The target was a helix-turn-helix domain-containing protein from Bacillales.

Target sequence: MEYKMHVKEIDDYTDYPIDVLMGLTGLGKNTIEKLINEGKLTGIDKNGLTTINGKEFLEWSSSVNQTIDVEKTYYSKMKVDE

Starting antibody Fv (heavy chain H: and light chain L:, each numbered sequentially): VH: QVQLQESGPGLVAPSQSLSITCTVSGFDLRYIPINWVRQPPGKGLEWLGMIEFYDFKGYNSALKSRLSISKDNSKSQVFLKMNSLHTDDTARYYCARLLRGSMAYWGQGTTLTVSS VL: DIVLTQSPASLSASVGETVTITCRASGNIKNRLAWYQQKQGKSPQLLVYSASKLADGVPSRFSGSGSGTQYSLKINSLQPEDFGSYYCQHYDGSTATFGGGTKLEIK

Modelled complex:
Amino acid sequence: MEYKMHVKEIDDYTDYPIDVLMGLTGLGKNTIEKLINEGKLTGIDKNGLTTINGKEFLEWSSSVNQTIDVEKTYYSKMKVDE
Amino acid sequence: QVQLQESGPGLVAPSQSLSITCTVSGFDLRYIPINWVRQPPGKGLEWLGMIEFYDFKGYNSALKSRLSISKDNSKSQVFLKMNSLHTDDTARYYCARLLRGSMAYWGQGTTLTVSS
Amino acid sequence: DIVLTQSPASLSASVGETVTITCRASGNIKNRLAWYQQKQGKSPQLLVYSASKLADGVPSRFSGSGSGTQYSLKINSLQPEDFGSYYCQHYDGSTATFGGGTKLEIK
């Protein structure tokens, strides 16, 4: 499967909540959850949120070495600013 | 294209408060960390603090009691507030975008002079 | 808290020379180090990130190296535009710190 996503703004130092990772990359929630369920990404609990390490994400994105079907949409109604 | 621009009062009296605004464009402020850095005349760079997603914040421990960083994502603005100003707070104040542990994009800076 | 110690504090060199500036961390920073150039009256400009990765548009005569607590910036074949101040910086995921700076002056 090919993934169409933006990775330039991913920081390998940061553990990203799923909704933040969706906003930065354009990947859909179901896609990210599928990748976690398949063991391609590791979900880590941090402050009550499932997070994904940016370095692990960048390594995975390089391994797929392709671009396809990601929702290139406005960021969803994620709450960032509270 | 990524841009950052600081604006502030220029001159402030001792014991007063500072408020500086960083206006950003070319990226989504909700998700990207913004840092504040200052530089006294003829001296080195000093990190002040940052704000990131979910309003998570970090502060320079030596200055934490006097600093407050906030943002308004809808206006693409980040705010630096500093209380109890002293003449040693005279410096050029920068905002910068953090990525990959580094700051590739900086504003031009705004000068604050603290003087009677 | 990590402390970064740069050396030398200042350095005089001629165009065409090769110089090395060092940054020592008080603890292992796992290559989480950046280098900046600052010309008089200008904002800092990123040269190197992640200890050794060259930022976009930076000439290849700049290179970063090191690991653990010891890091270096090397400038080969100095050009007139390379004179200015240089800073190292560490970011631990929550806070950042800068080294004290190195002033590189024309001899």

All structures and effects described here are computational predictions, and none was measured experimentally.

## Step 1: H:R30S and H:L99H

Together, H:R30S and H:L99H left the predicted hold on the target much looser than that of the starting design, which remained the current lead. H:Arg30 in CDR-H1 had made no persistent contact, whereas H:Leu99 in CDR-H3 had rested against target Glu9. The variant could not be placed reliably on the target, and the effects of the two substitutions were not separable.

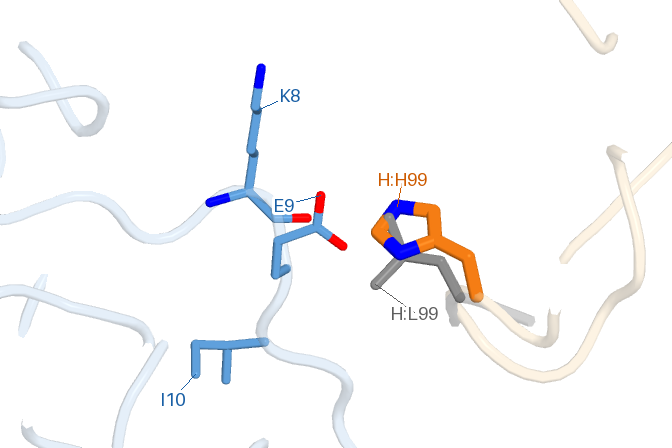
H:L99H near target Lys8, Glu9 and Ile10, with the old side chain in gray, the new one in orange and target residues in blue. The close-ups each come from a single predicted structure, whose polar contacts are dashed; the discussion ignores those that don't recur across predictions.

## Step 2: H:F53M

Predicted binding deteriorated sharply after H:F53M. In CDR-H2, H:Phe53 had lain against target Thr14, Tyr16, Pro17 and Val20. Methionine gave no dependable model of the complex, suggesting that a flexible hydrophobic chain could not replace a flat, rigid ring on this largely nonpolar patch.

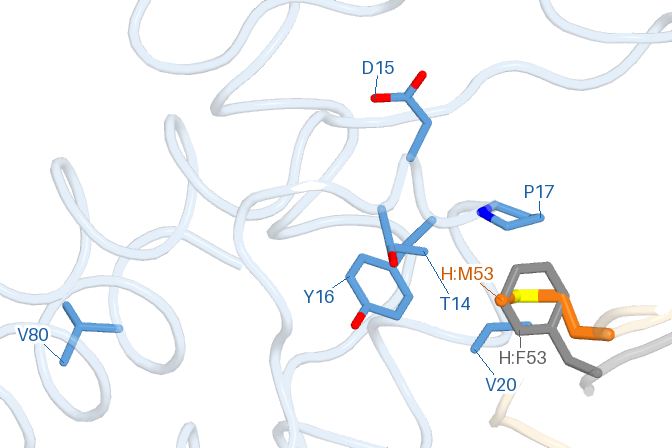
H:F53M beside target Thr14, Tyr16, Pro17 and Val20.

## Step 3: L:N31V and L:R32Y

The variant carrying L:N31V and L:R32Y was predicted to be a weaker binder than the current lead. Both CDR-L1 residues had faced target Tyr13, with L:Arg32 packed against it and L:Asn31 only grazing it. The new binding mode was uncertain. Arginine can stack its charged group on an aromatic ring, so losing it may have contributed.

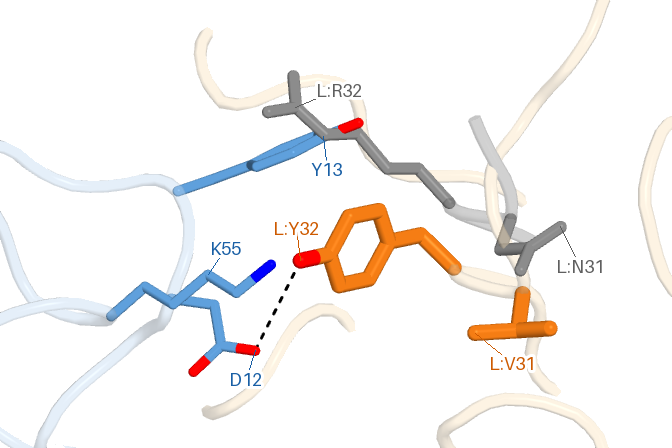
L:N31V and L:R32Y near target Asp12 and Tyr13.

## Step 4: H:Y31M

With H:Y31M in place, the binder underperformed the current lead in the model. H:Tyr31 in CDR-H1 had covered target Val20, Gly23 and Leu24 on a helix and also reached Met78. No reliable complex emerged with methionine, which implied that hydrophobicity alone was insufficient here.

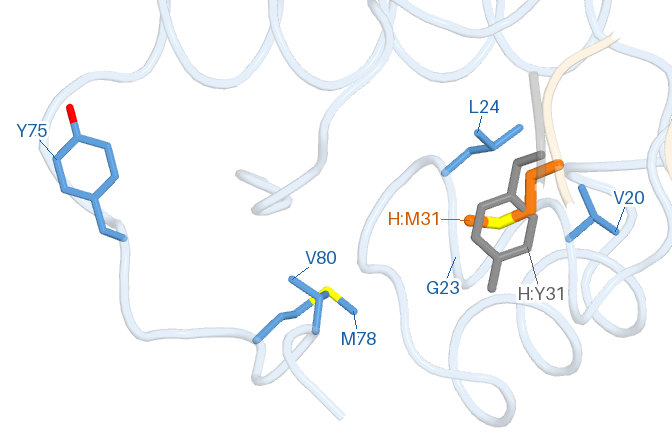
H:Y31M beside target Val20, Gly23, Leu24 and Met78.

## Step 5: H:Y54L and L:R32P

After H:Y54L and L:R32P, the binder was expected to bind more loosely. H:Tyr54 in CDR-H2 had contacted target Pro17, Val20 and Leu49 and hydrogen-bonded to Asp19, a bond that a leucine side chain cannot make. Proline also removed the arginine lying against target Tyr13. Either change could have been responsible, and the variant's placement was unresolved.

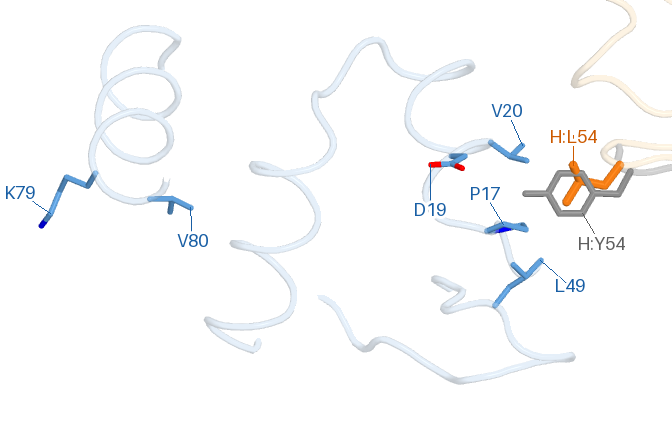
H:Y54L beside target Pro17, Asp19, Val20 and Leu49.

## Step 6: L:R32K

Swapped into the current lead, L:R32K impaired predicted binding, and no trustworthy binding mode was found. Because lysine kept the positive charge, the contact with target Tyr13 probably depended on the shape of arginine's planar guanidinium group as well.

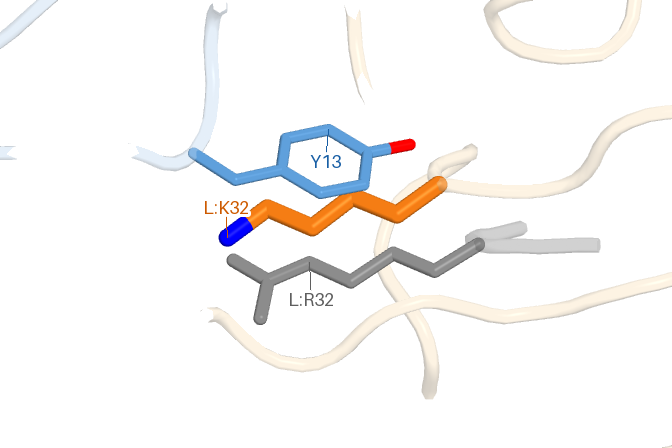
L:R32K beside target Tyr13.

## Step 7: H:Y31F and H:D55H

H:Y31F and H:D55H left the modelled hold on the target about as it was, and the current lead was kept. H:Phe31 retained the contacts with target Val20, Gly23 and Leu24 but lost Met78. Position H:55 in CDR-H2 made no lasting contact as either residue. The H:Tyr31 hydroxyl and the Met78 contact therefore appeared dispensable.

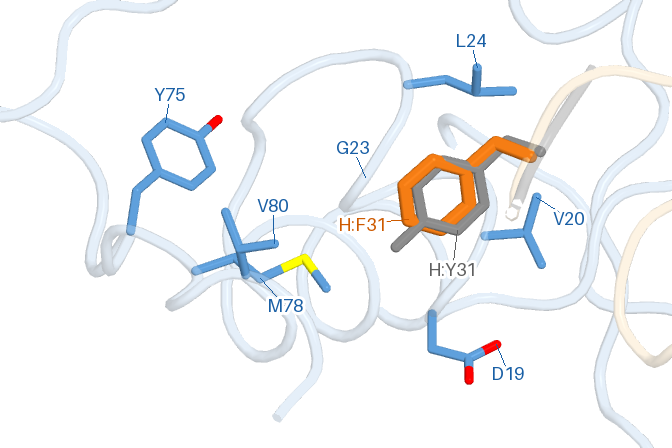
H:Y31F beside target Val20, Gly23, Leu24 and Met78.

## Step 8: H:F53I

Computed binding deteriorated greatly after H:F53I, and the binder could no longer be positioned with confidence. Isoleucine is hydrophobic but compact and β-branched, and it presumably could not span target Thr14, Tyr16, Pro17 and Val20 as the phenyl ring had.

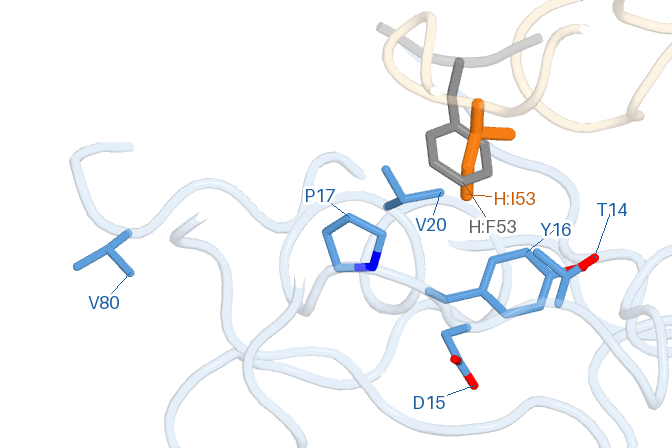
H:F53I beside target Thr14, Tyr16, Pro17 and Val20.

## Step 9: H:L99P

The H:L99P variant was predicted to be a stronger binder and became the current lead. Proline gave up leucine's contact with target Glu9 and only brushed Tyr13. However, the binder shifted on the target, and neighbouring H:Arg100 gained a salt bridge with target Asp11. The benefit was thus probably indirect, perhaps arising from a CDR-H3 conformation that presented the arginine to this acidic loop.

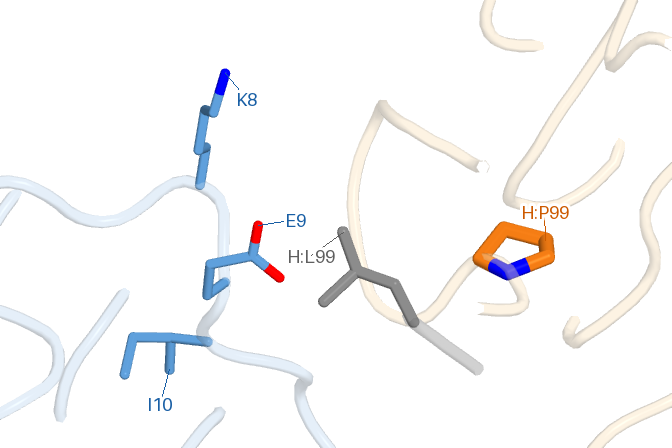
H:L99P near target Lys8, Glu9 and Ile10.

## Step 10: H:Y54L and H:P99V

With H:Y54L and H:P99V, the binder fell far short of the current lead in the predictions and lacked a well-defined binding mode. Leucine again removed the side chain that hydrogen-bonded to target Asp19, while valine replaced the proline that had accompanied the new salt bridge. Both variants containing H:Leu54 had fared poorly, but neither isolated it.

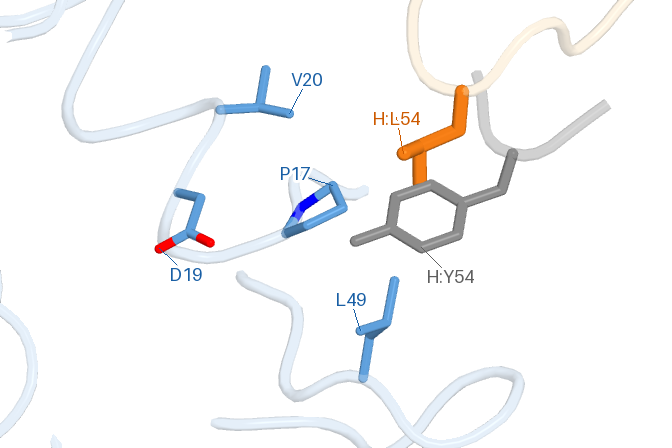
H:Y54L beside target Pro17, Asp19, Val20 and Leu49.

## Step 11: H:Y31H and H:R97N

After H:Y31H and H:R97N, the binder was expected to bind far more loosely. Histidine put a more polar ring at the position facing target Val20, Gly23 and Leu24. Neutral asparagine could not sustain the salt bridge between H:Arg97, at the base of CDR-H3, and target Glu9. Both were plausible causes, although no dependable structure was available to distinguish them.

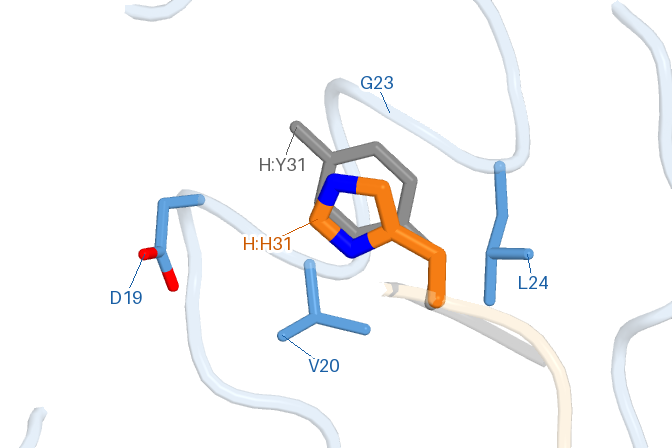
H:Y31H, with the variant laid onto the earlier design's pose, near target Val20, Gly23 and Leu24.

## Step 12: H:Y31L and H:Y54H

Introduced together, H:Y31L and H:Y54H boosted predicted binding, and this variant became the current lead. H:Leu31 contacted target Val20, Gly23 and Leu24, as tyrosine had, so an aromatic ring was evidently not required. H:His54 kept the hydrogen bond to target Asp19 and the contacts with Pro17 and Leu49, but no longer reached Val20. Neither residue added a contact, so the source of the gain remained unclear.

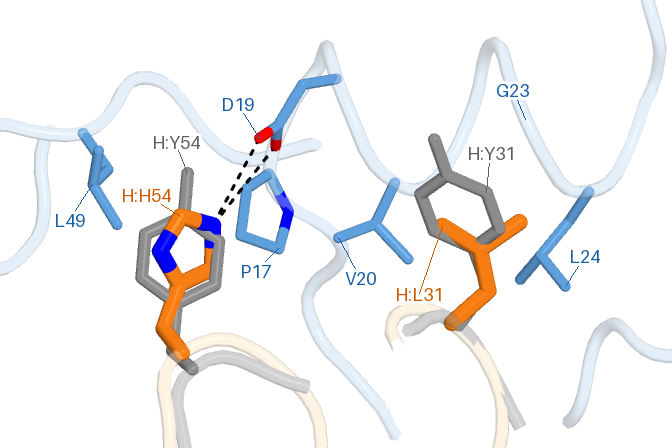
H:Y31L and H:Y54H beside target Pro17, Asp19, Val20, Gly23, Leu24 and Leu49.

## Step 13: H:R97I and L:R32Y

H:R97I and L:R32Y left the predicted hold much looser than that of the current lead. H:Ile97 lost the salt bridge to target Glu9 and formed no stable contact in its place. L:Tyr32 kept target Tyr13 and also reached Asp12. The missing salt bridge was the more visible defect, but every replacement of L:Arg32 had accompanied a decline, so both substitutions may have contributed.

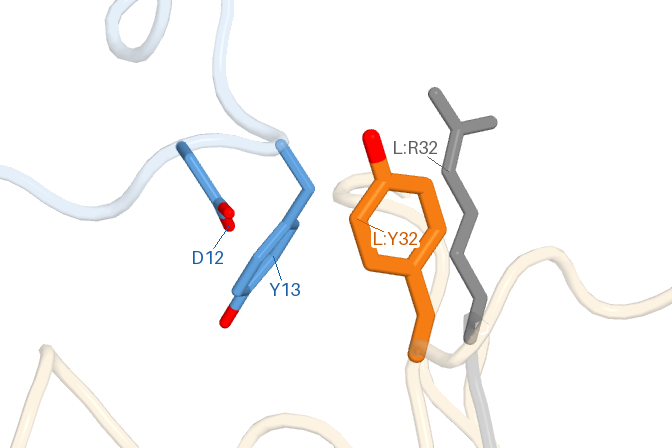
L:R32Y beside target Asp12 and Tyr13.

## Step 14: H:R100H and H:G101D

Modelled binding deteriorated markedly after H:R100H and H:G101D. H:Arg100 had formed a salt bridge with target Asp11 and a hydrogen bond to Tyr16. In a shifted complex, histidine lost both, although it still touched Asp11 and hydrogen-bonded to the Glu9 backbone. H:Gly101 had lightly contacted target Asp11, whereas aspartate just reached Lys8. Removing a positive charge and adding a negative one probably suited this acidic loop poorly.

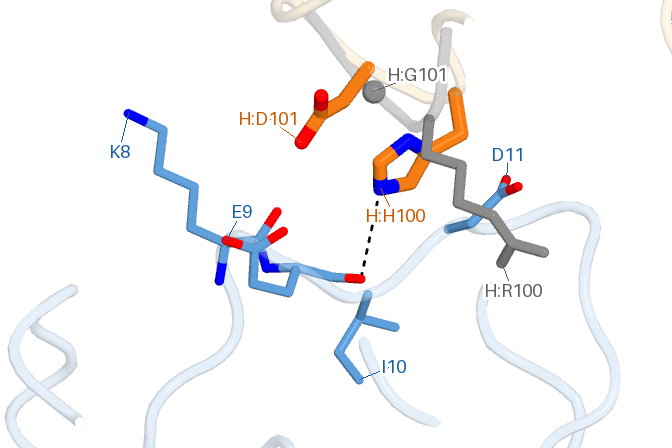
H:R100H and H:G101D, with the old binder laid onto the new pose, near target Lys8, Glu9, Ile10 and Asp11.

## Step 15: H:F53V

As a variant of the current lead, H:F53V was predicted to be a far weaker binder. Valine kept the contact with target Val20 but lost Thr14, Tyr16 and Pro17. Together with the methionine and isoleucine results, this suggested that the patch needed the breadth of an aromatic ring.

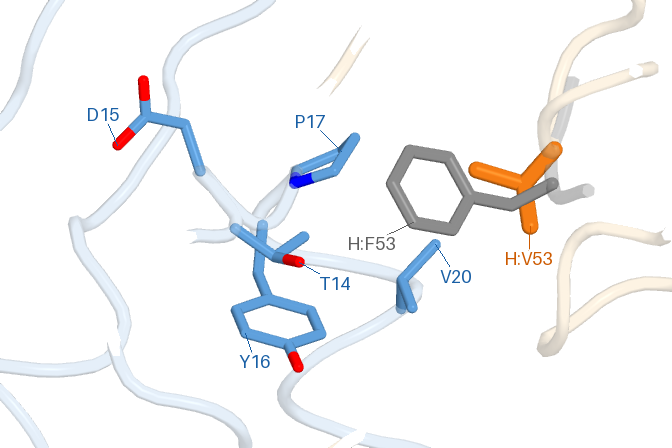
H:F53V beside target Thr14, Tyr16, Pro17 and Val20.

## Step 16: H:L31I and L:G93T

With H:L31I and L:G93T in place, the binder was computed to underperform the current lead. Isoleucine met the same target residues as leucine, and L:Thr93 in CDR-L3 skimmed target Tyr13 as glycine had. Elsewhere, H:His54 lost target Pro17 while H:Met103 gained a contact with target Glu9. The β-branched side chains may have disturbed the fit, but the contacts gave no clear explanation.

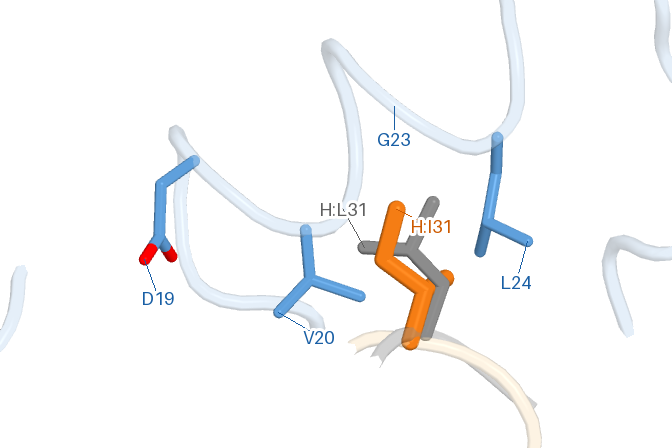
H:L31I beside target Val20, Gly23 and Leu24.

## Step 17: H:P33K and H:P99F

After H:P33K and H:P99F, the binder was expected to bind far more tightly, and it replaced the current lead. H:Pro33 in CDR-H1 had made no consistent contact, whereas lysine lay against target Thr14 and hydrogen-bonded to it. H:Phe99 exchanged proline's marginal contact with target Tyr13 for packing along Glu9, Ile10 and Asp11. The binder shifted, H:Phe27 engaged target Glu9 and Leu24, and H:Arg100 gained a backbone hydrogen bond to Asp11. Longer side chains at these underused positions probably filled out the interface, although neither substitution was tested alone.

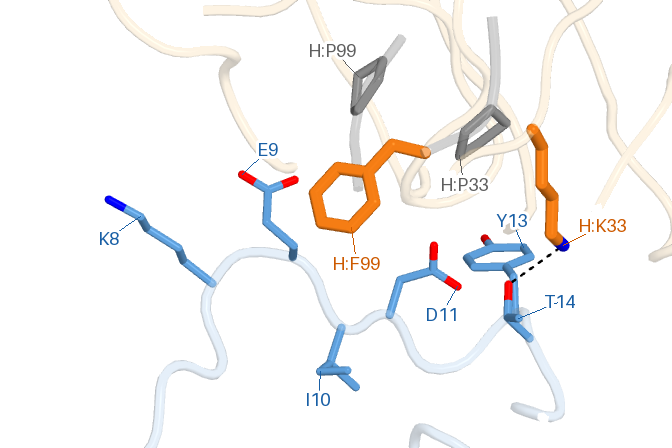
H:P33K and H:P99F beside target Glu9, Ile10, Asp11, Tyr13 and Thr14.

## Final design and target preferences

The step 17 variant was the best design overall, with a confidently modelled interface and far stronger predicted binding than the start. Its net substitutions were H:Y31L, H:P33K, H:Y54H and H:L99F.

Final sequence: VH: QVQLQESGPGLVAPSQSLSITCTVSGFDLRLIKINWVRQPPGKGLEWLGMIEFHDFKGYNSALKSRLSISKDNSKSQVFLKMNSLHTDDTARYYCARLFRGSMAYWGQGTTLTVSS VL: DIVLTQSPASLSASVGETVTITCRASGNIKNRLAWYQQKQGKSPQLLVYSASKLADGVPSRFSGSGSGTQYSLKINSLQPEDFGSYYCQHYDGSTATFGGGTKLEIK

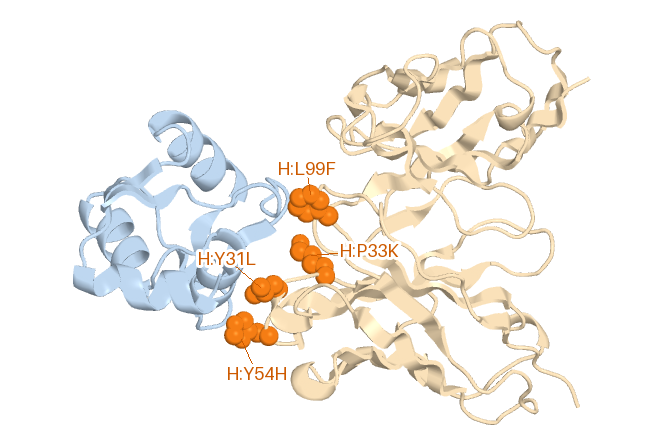
The final complex, with the target in pale blue, the binder in pale orange and the side chains that differ from the start as orange spheres.

On the target's nonpolar surface, the predictions favored phenylalanine at H:53, spanning Thr14, Tyr16, Pro17 and Val20. At H:31, leucine, tyrosine or phenylalanine suited the helix face formed by target Val20, Gly23 and Leu24. Position H:54 appeared to need a ring that could hydrogen-bond to target Asp19 while contacting Pro17 and Leu49, as histidine and tyrosine did. H:Phe27 and H:Phe56 extended the packing, the latter against target Asn47 and Leu49, but neither was varied.

Around the target's acidic loop, the predictions favored H:Arg97 paired with Glu9 and H:Arg100 against Asp11, together with the combination of H:Phe99 along the loop and H:Lys33 at Thr14. Target Tyr13 was best served by L:Arg32, alongside the unchanged L:Tyr91.

The clearest substitutions to avoid, each tested alone, were methionine, isoleucine or valine at H:53, methionine at H:31 and lysine at L:32. Paired substitutions also argued, less directly, against leucine at H:54, histidine or isoleucine at H:31, loss of either CDR-H3 arginine, and a negative charge at H:101.